Target, a PemK/MazF family toxin of a type II toxin-antitoxin system from a Deltaproteobacteria bacterium: MHPAARKTVAEGAASLAPPVLPLKRGALHWVSLDKRRPAVILSPEIRNRLANDVIIVPCSTSARAMTWHVQLQRGEAGLSHACMAKCEQIATVPKSWDDPEELGRLSPGRMREVELAVLSALGILVPGVAP

Starting nanobody: QVQLVESGGGLVQAGGSLRLSCAASGFTFSLNRMRWYRQAPGKEREWVAAINAGGDRTYYADSVKGRFTISRDNAKNTVYLQMNSLKPEDTAVYYCNVDVFSPPAPGERYWGQGTQVTVSA

The site combines an acidic stretch (target D98, D99, E101 and E102), basic K35 and R36, and a largely nonpolar patch around W30, P38 and C83, bordered by T61, S80 and H81. Numbering is sequential along each chain, not by an antibody scheme. All structures and outcomes here are computed, and none is measured.

What happens with G107F, at a CDR3 glycine whose backbone hydrogen-bonds to that of target R36?

Prediction: It ranks worse than the starting design, which remains the incumbent, the best so far. The model cannot place the variant reliably. The backbone pairing may depend on glycine's small size or flexibility.

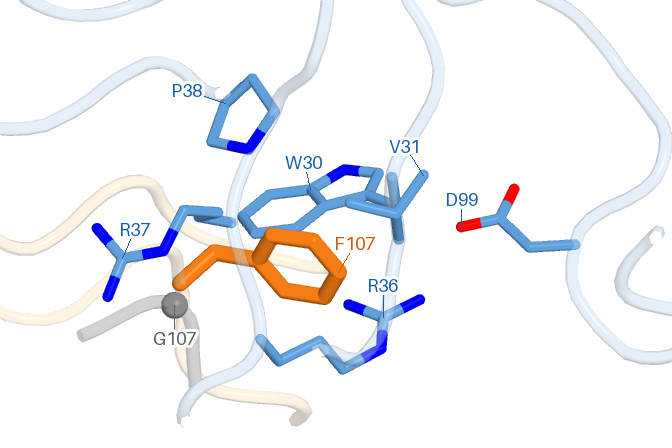
G107F on the earlier pose, with the old residue gray, the new one orange, and target residues, including W30, R36 and P38, blue. Throughout, dashed lines are the polar contacts of just the one model drawn; the text follows the consensus of the predictions, so the two can differ.

How does P103S fare, replacing a CDR3 proline that rests against target T61 and H81?

Prediction: The mutation is predicted to destabilize the complex, and its contacts are uncertain. Proline's ring probably supplies both packing and loop stiffness.

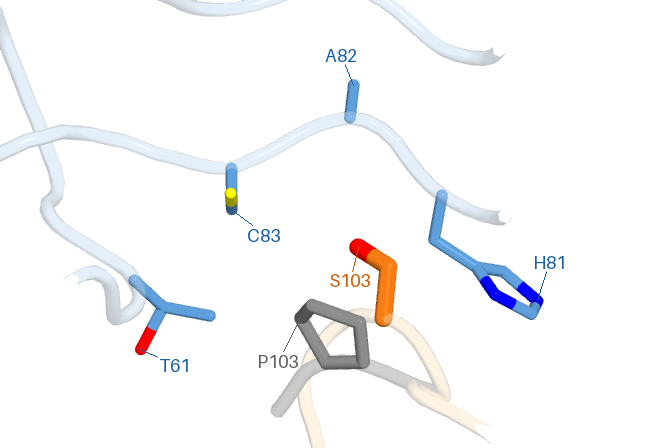
P103S on the earlier pose, near target T61 and H81.

What about T58I with P104S? Binder T58 has no lasting target contact, and P104 only grazes target T61.

Prediction: The pair ranks better and becomes the incumbent. Neither new residue keeps a contact, so the effect is presumably indirect. Binder F101 gains packing against target C59 and S60, as does binder R109 against target R36. Hydrogen bonds to target E101 and H81 and packing against K35 are lost.

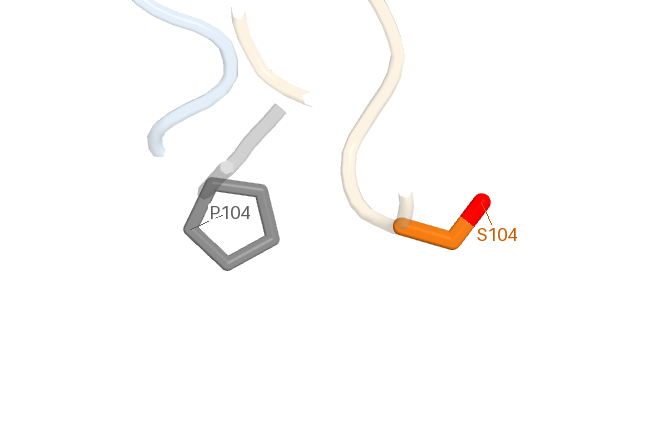
P104S, with the old binder laid onto the new pose.

What does F101M do, where the CDR3 ring lies against target W30, P38, C59, S60, T61 and C83?

Prediction: This step ranks worse, with no dependable pose. In this background, a flexible chain may anchor the loop less well than a rigid ring.

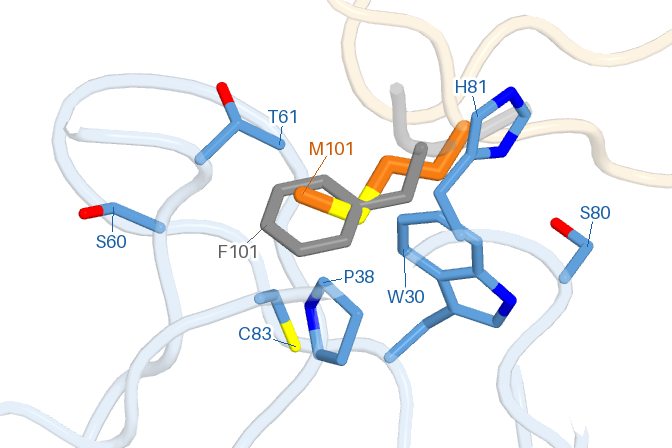
F101M among target W30, P38, T61 and C83.

And T28Q, Y59N and P106W together? Binder Y59 leans on target L21 and E101, while T28 brushes target R74 and P106 skims target K35, R36 and T61.

Prediction: They are predicted to destabilize the complex, and the placement is unclear. Lost tyrosine packing or tryptophan's bulk could be responsible.

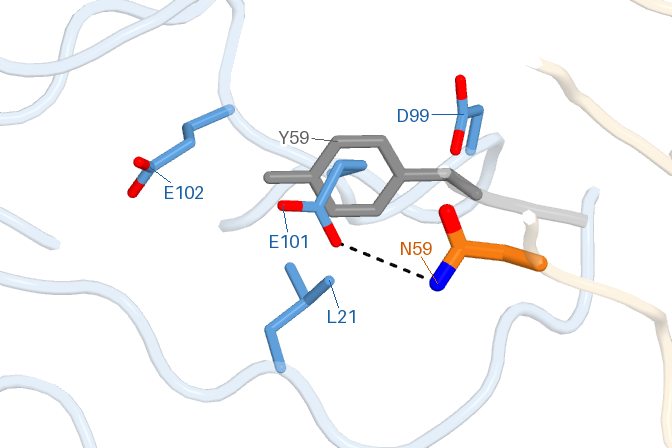
Y59N near target L21, E101 and E102.

What follows from R57P and S102K, when binder R57 forms a salt bridge with target E102 and S102 touches target H81?

Prediction: The variant ranks far worse and has no trustworthy pose. Proline removes a complementary charge and may distort CDR2, while lysine may crowd target H81.

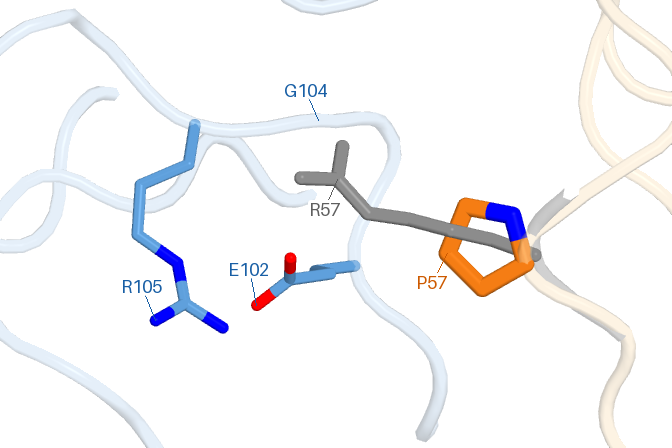
R57P on the earlier pose, beside target E102 and R105.

How do R57W, F101L and P103H fare? These binder positions hold the bridge to target E102, the packing around target W30, and the contacts with target T61 and H81.

Prediction: A large destabilization is predicted, with the new contacts unresolved. Three contact residues change at once, so none can be singled out.

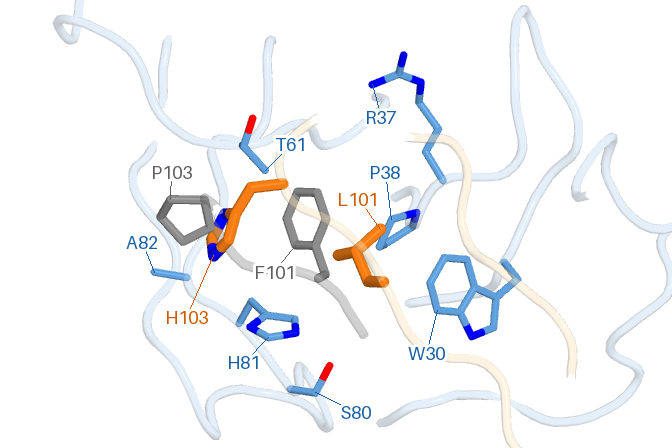
F101L and P103H near target W30, P38, T61 and H81.

What if D99N accompanies P103N? Binder D99 lies against target W30 and pairs with target R36, though close to the target's own D99. Binder P103 meets target T61 and H81.

Prediction: This ranks far worse, and no reliable pose emerges. Losing the salt bridge may cost more than easing the repulsion gains, but the proline is also gone.

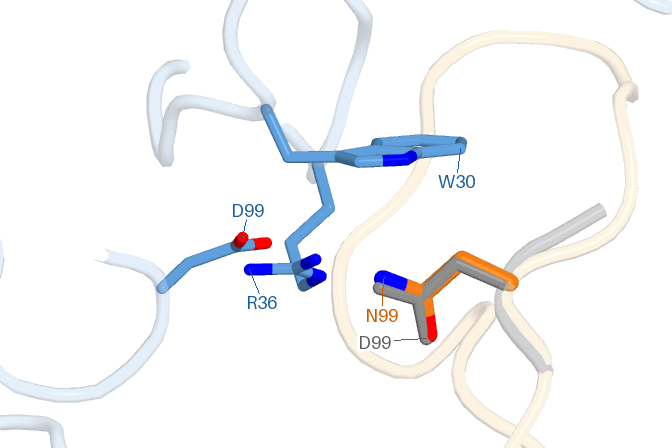
D99N on the earlier pose, with target W30, R36 and D99.

What comes of L31F and R35Y in CDR1? L31 contacts target R74 and S80. R35, near target R36, forms salt bridges with target D99 and E101 and a hydrogen bond to the D98 backbone.

Prediction: The pair is predicted to destabilize the complex greatly, leaving its geometry uncertain. Tyrosine cannot supply arginine's charge, a plausible cause, though L31F may contribute.

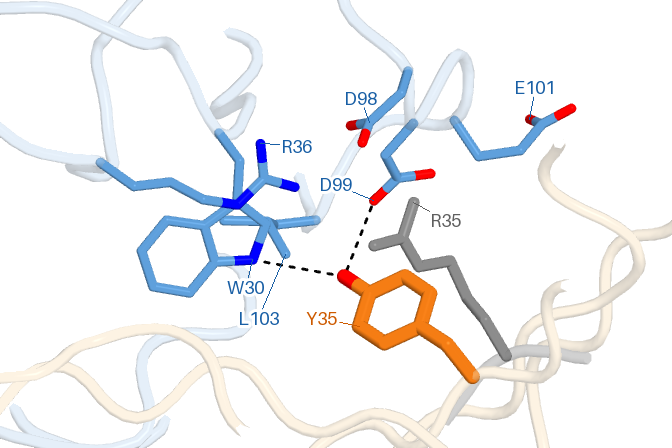
R35Y facing target D98, D99 and E101.

And R35N with S102N, changing that same arginine and the binder serine beside target H81?

Prediction: It too ranks far worse, without a dependable placement. The shared loss of arginine suggests that the acidic stretch favors a positive charge here, although neither step isolates it.

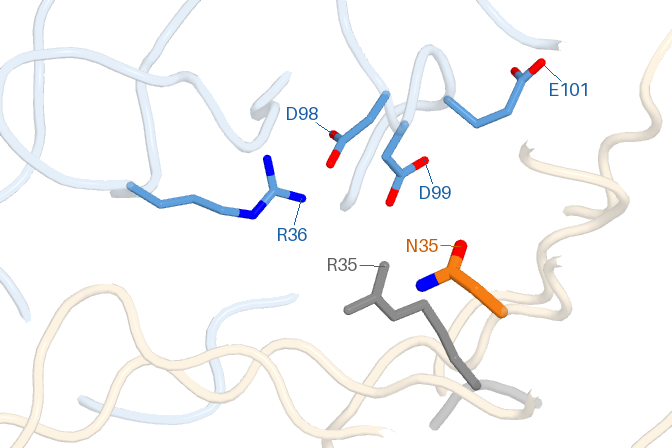
R35N near target R36, D99 and E101.

What does R33Q do alone? This CDR1 arginine forms salt bridges with target D99 and E101, lies against E101 and L103, and sits near target R36.

Prediction: It ranks far better and is the new incumbent. The pose shifts, and Q33 hydrogen-bonds to target E101 while keeping the packing. Binder R35 now nestles against target D99 and E101, and binder W47 against target D99. With R35 already serving those acids, a neutral amide probably relieves the crowding of positive charge near target R36.

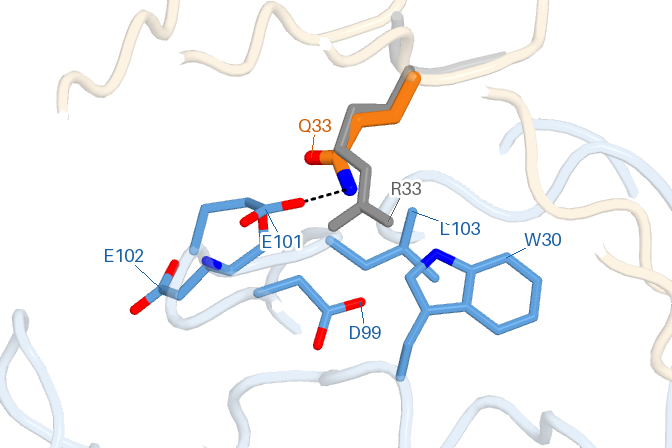
R33Q beside target D99, E101 and L103.

How about L31D, N32H and D99I? Binder L31 touches target R74 and S80, N32 hydrogen-bonds to S80, and binder D99 engages target W30 and R36.

Prediction: The set is predicted to destabilize the complex severely, and its contacts cannot be trusted. Losing the salt bridge and the leucine packing could both matter.

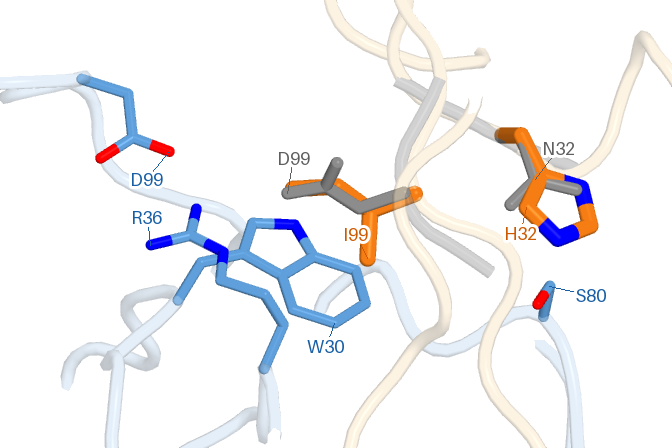
D99I and N32H on the earlier pose, near target W30, R36 and S80.

What of L31H, R35I and G107Q? Binder L31 meets target R74 and S80, R35 pairs with target D99 and E101, and G107 now just grazes target K35 and R36.

Prediction: This step ranks far worse, with the pose unresolved. It removes R35's charge and the small glycine, echoing earlier losses without separating their effects.

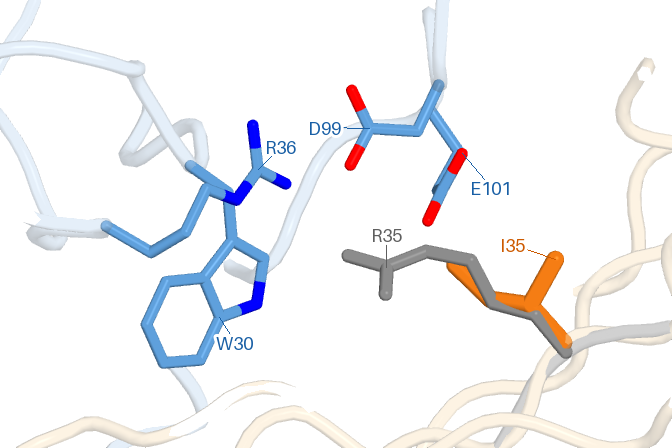
R35I on the earlier pose, near target R36, D99 and E101.

What happens with A53G and A105S, at binder positions with no persistent target contact?

Prediction: The ranking is essentially unchanged, and the incumbent stays. Neither new residue engages the target, which likely explains the indifference.

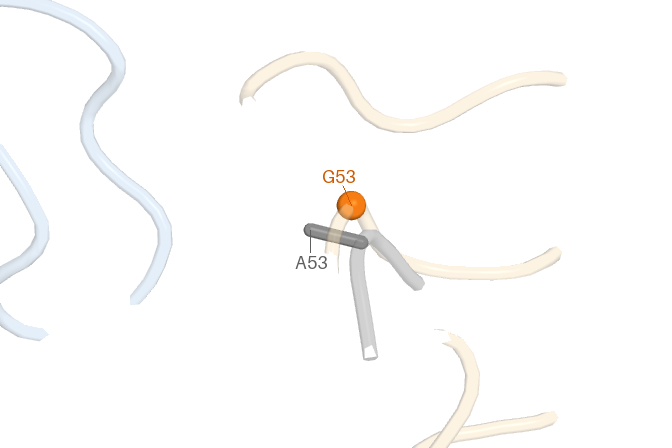
A53G, with no target residue close enough to draw.

How do N32T, F101M and A105S fare together? Binder N32 hydrogen-bonds to target S80, F101 covers target W30, R37, P38, C59 to T61 and C83, and A105 has no regular partner.

Prediction: They are predicted to stabilize the complex, and all are carried forward. In a shifted pose, M101 keeps target W30, P38 and C83 and reaches L79, S80 and H81. T32 only brushes target S80, and S105 target T61. Binder Y37 gains a hydrogen bond to target D99 and P106 settles against target K35 and R37, while binder R35, W47 and S102 lose some packing. Since F101M alone ranks worse in an earlier background, methionine's fit may depend on Q33 or the accompanying mutations.

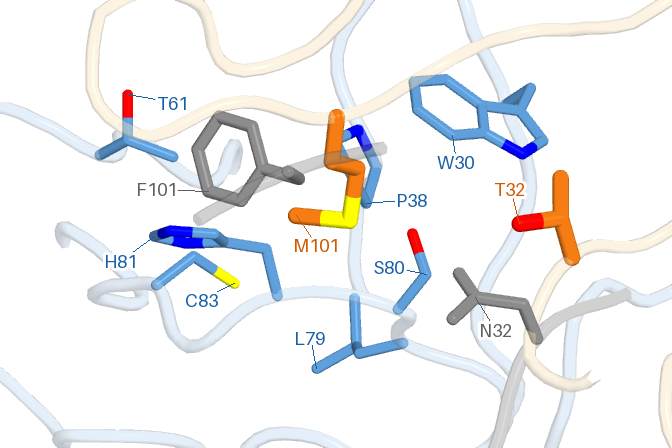
F101M and N32T near target W30, P38, L79, S80 and H81.

What about L31I, M101W and S102D? Binder L31 contacts target R74 and S80, M101 spans the patch from target W30 to H81, and S102 skims target T61 and H81.

Prediction: The variant ranks far worse and is dropped. The pose shifts, I31 keeps only target S80, and binder P106 leaves target R37. Yet W101 packs broadly and makes backbone hydrogen bonds to target S80 and H81, and D102 rests against H81. The contacts do not readily explain so large a fall.

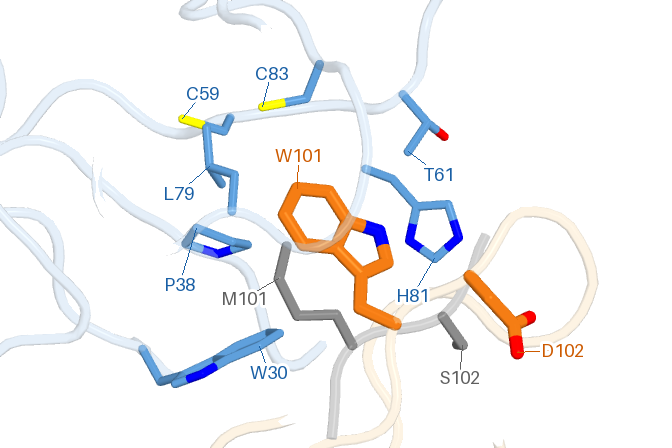
M101W and S102D near target W30, P38, T61 and H81.

The best design overall carries N32T, R33Q, T58I, F101M, P104S and A105S, ranks far better than the start, and has a confidently predicted interface: QVQLVESGGGLVQAGGSLRLSCAASGFTFSLTQMRWYRQAPGKEREWVAAINAGGDRIYYADSVKGRFTISRDNAKNTVYLQMNSLKPEDTAVYYCNVDVMSPSSPGERYWGQGTQVTVSA

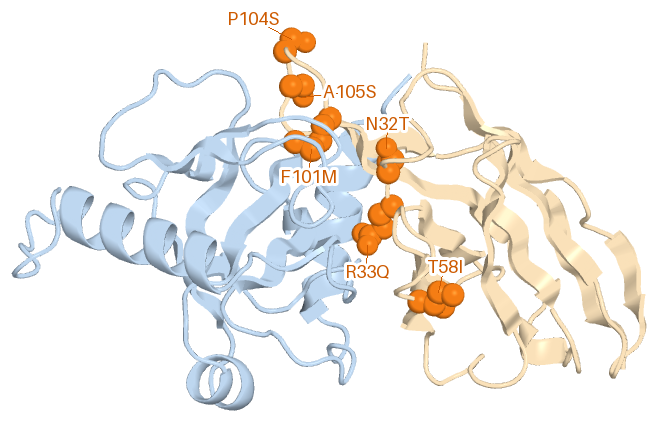
The final complex, with the target pale blue, the binder pale orange and the changed side chains as orange spheres.

At the target's acidic stretch, the predictions favor selective use of positive charge. Binder R35 pairs with target D99 and E101, and R57 with target E102, while position 33 does better with neutral glutamine, the clearest single gain. Binder Y37, W47 and Y59 add aromatic packing there, and an aspartate at binder 99 complements target R36.

On the patch around target W30, they favor a hydrophobic side chain at binder 101, phenylalanine or methionine depending on the background. Proline at 103 and glycine at 107 appear to support that loop, and leucine at 31 covers target R74 and S80.

The predictions argue against serine at binder 103 and bulk at 107. They also disfavor replacing binder L31, R35, R57 or D99, although that evidence comes only from combined mutations.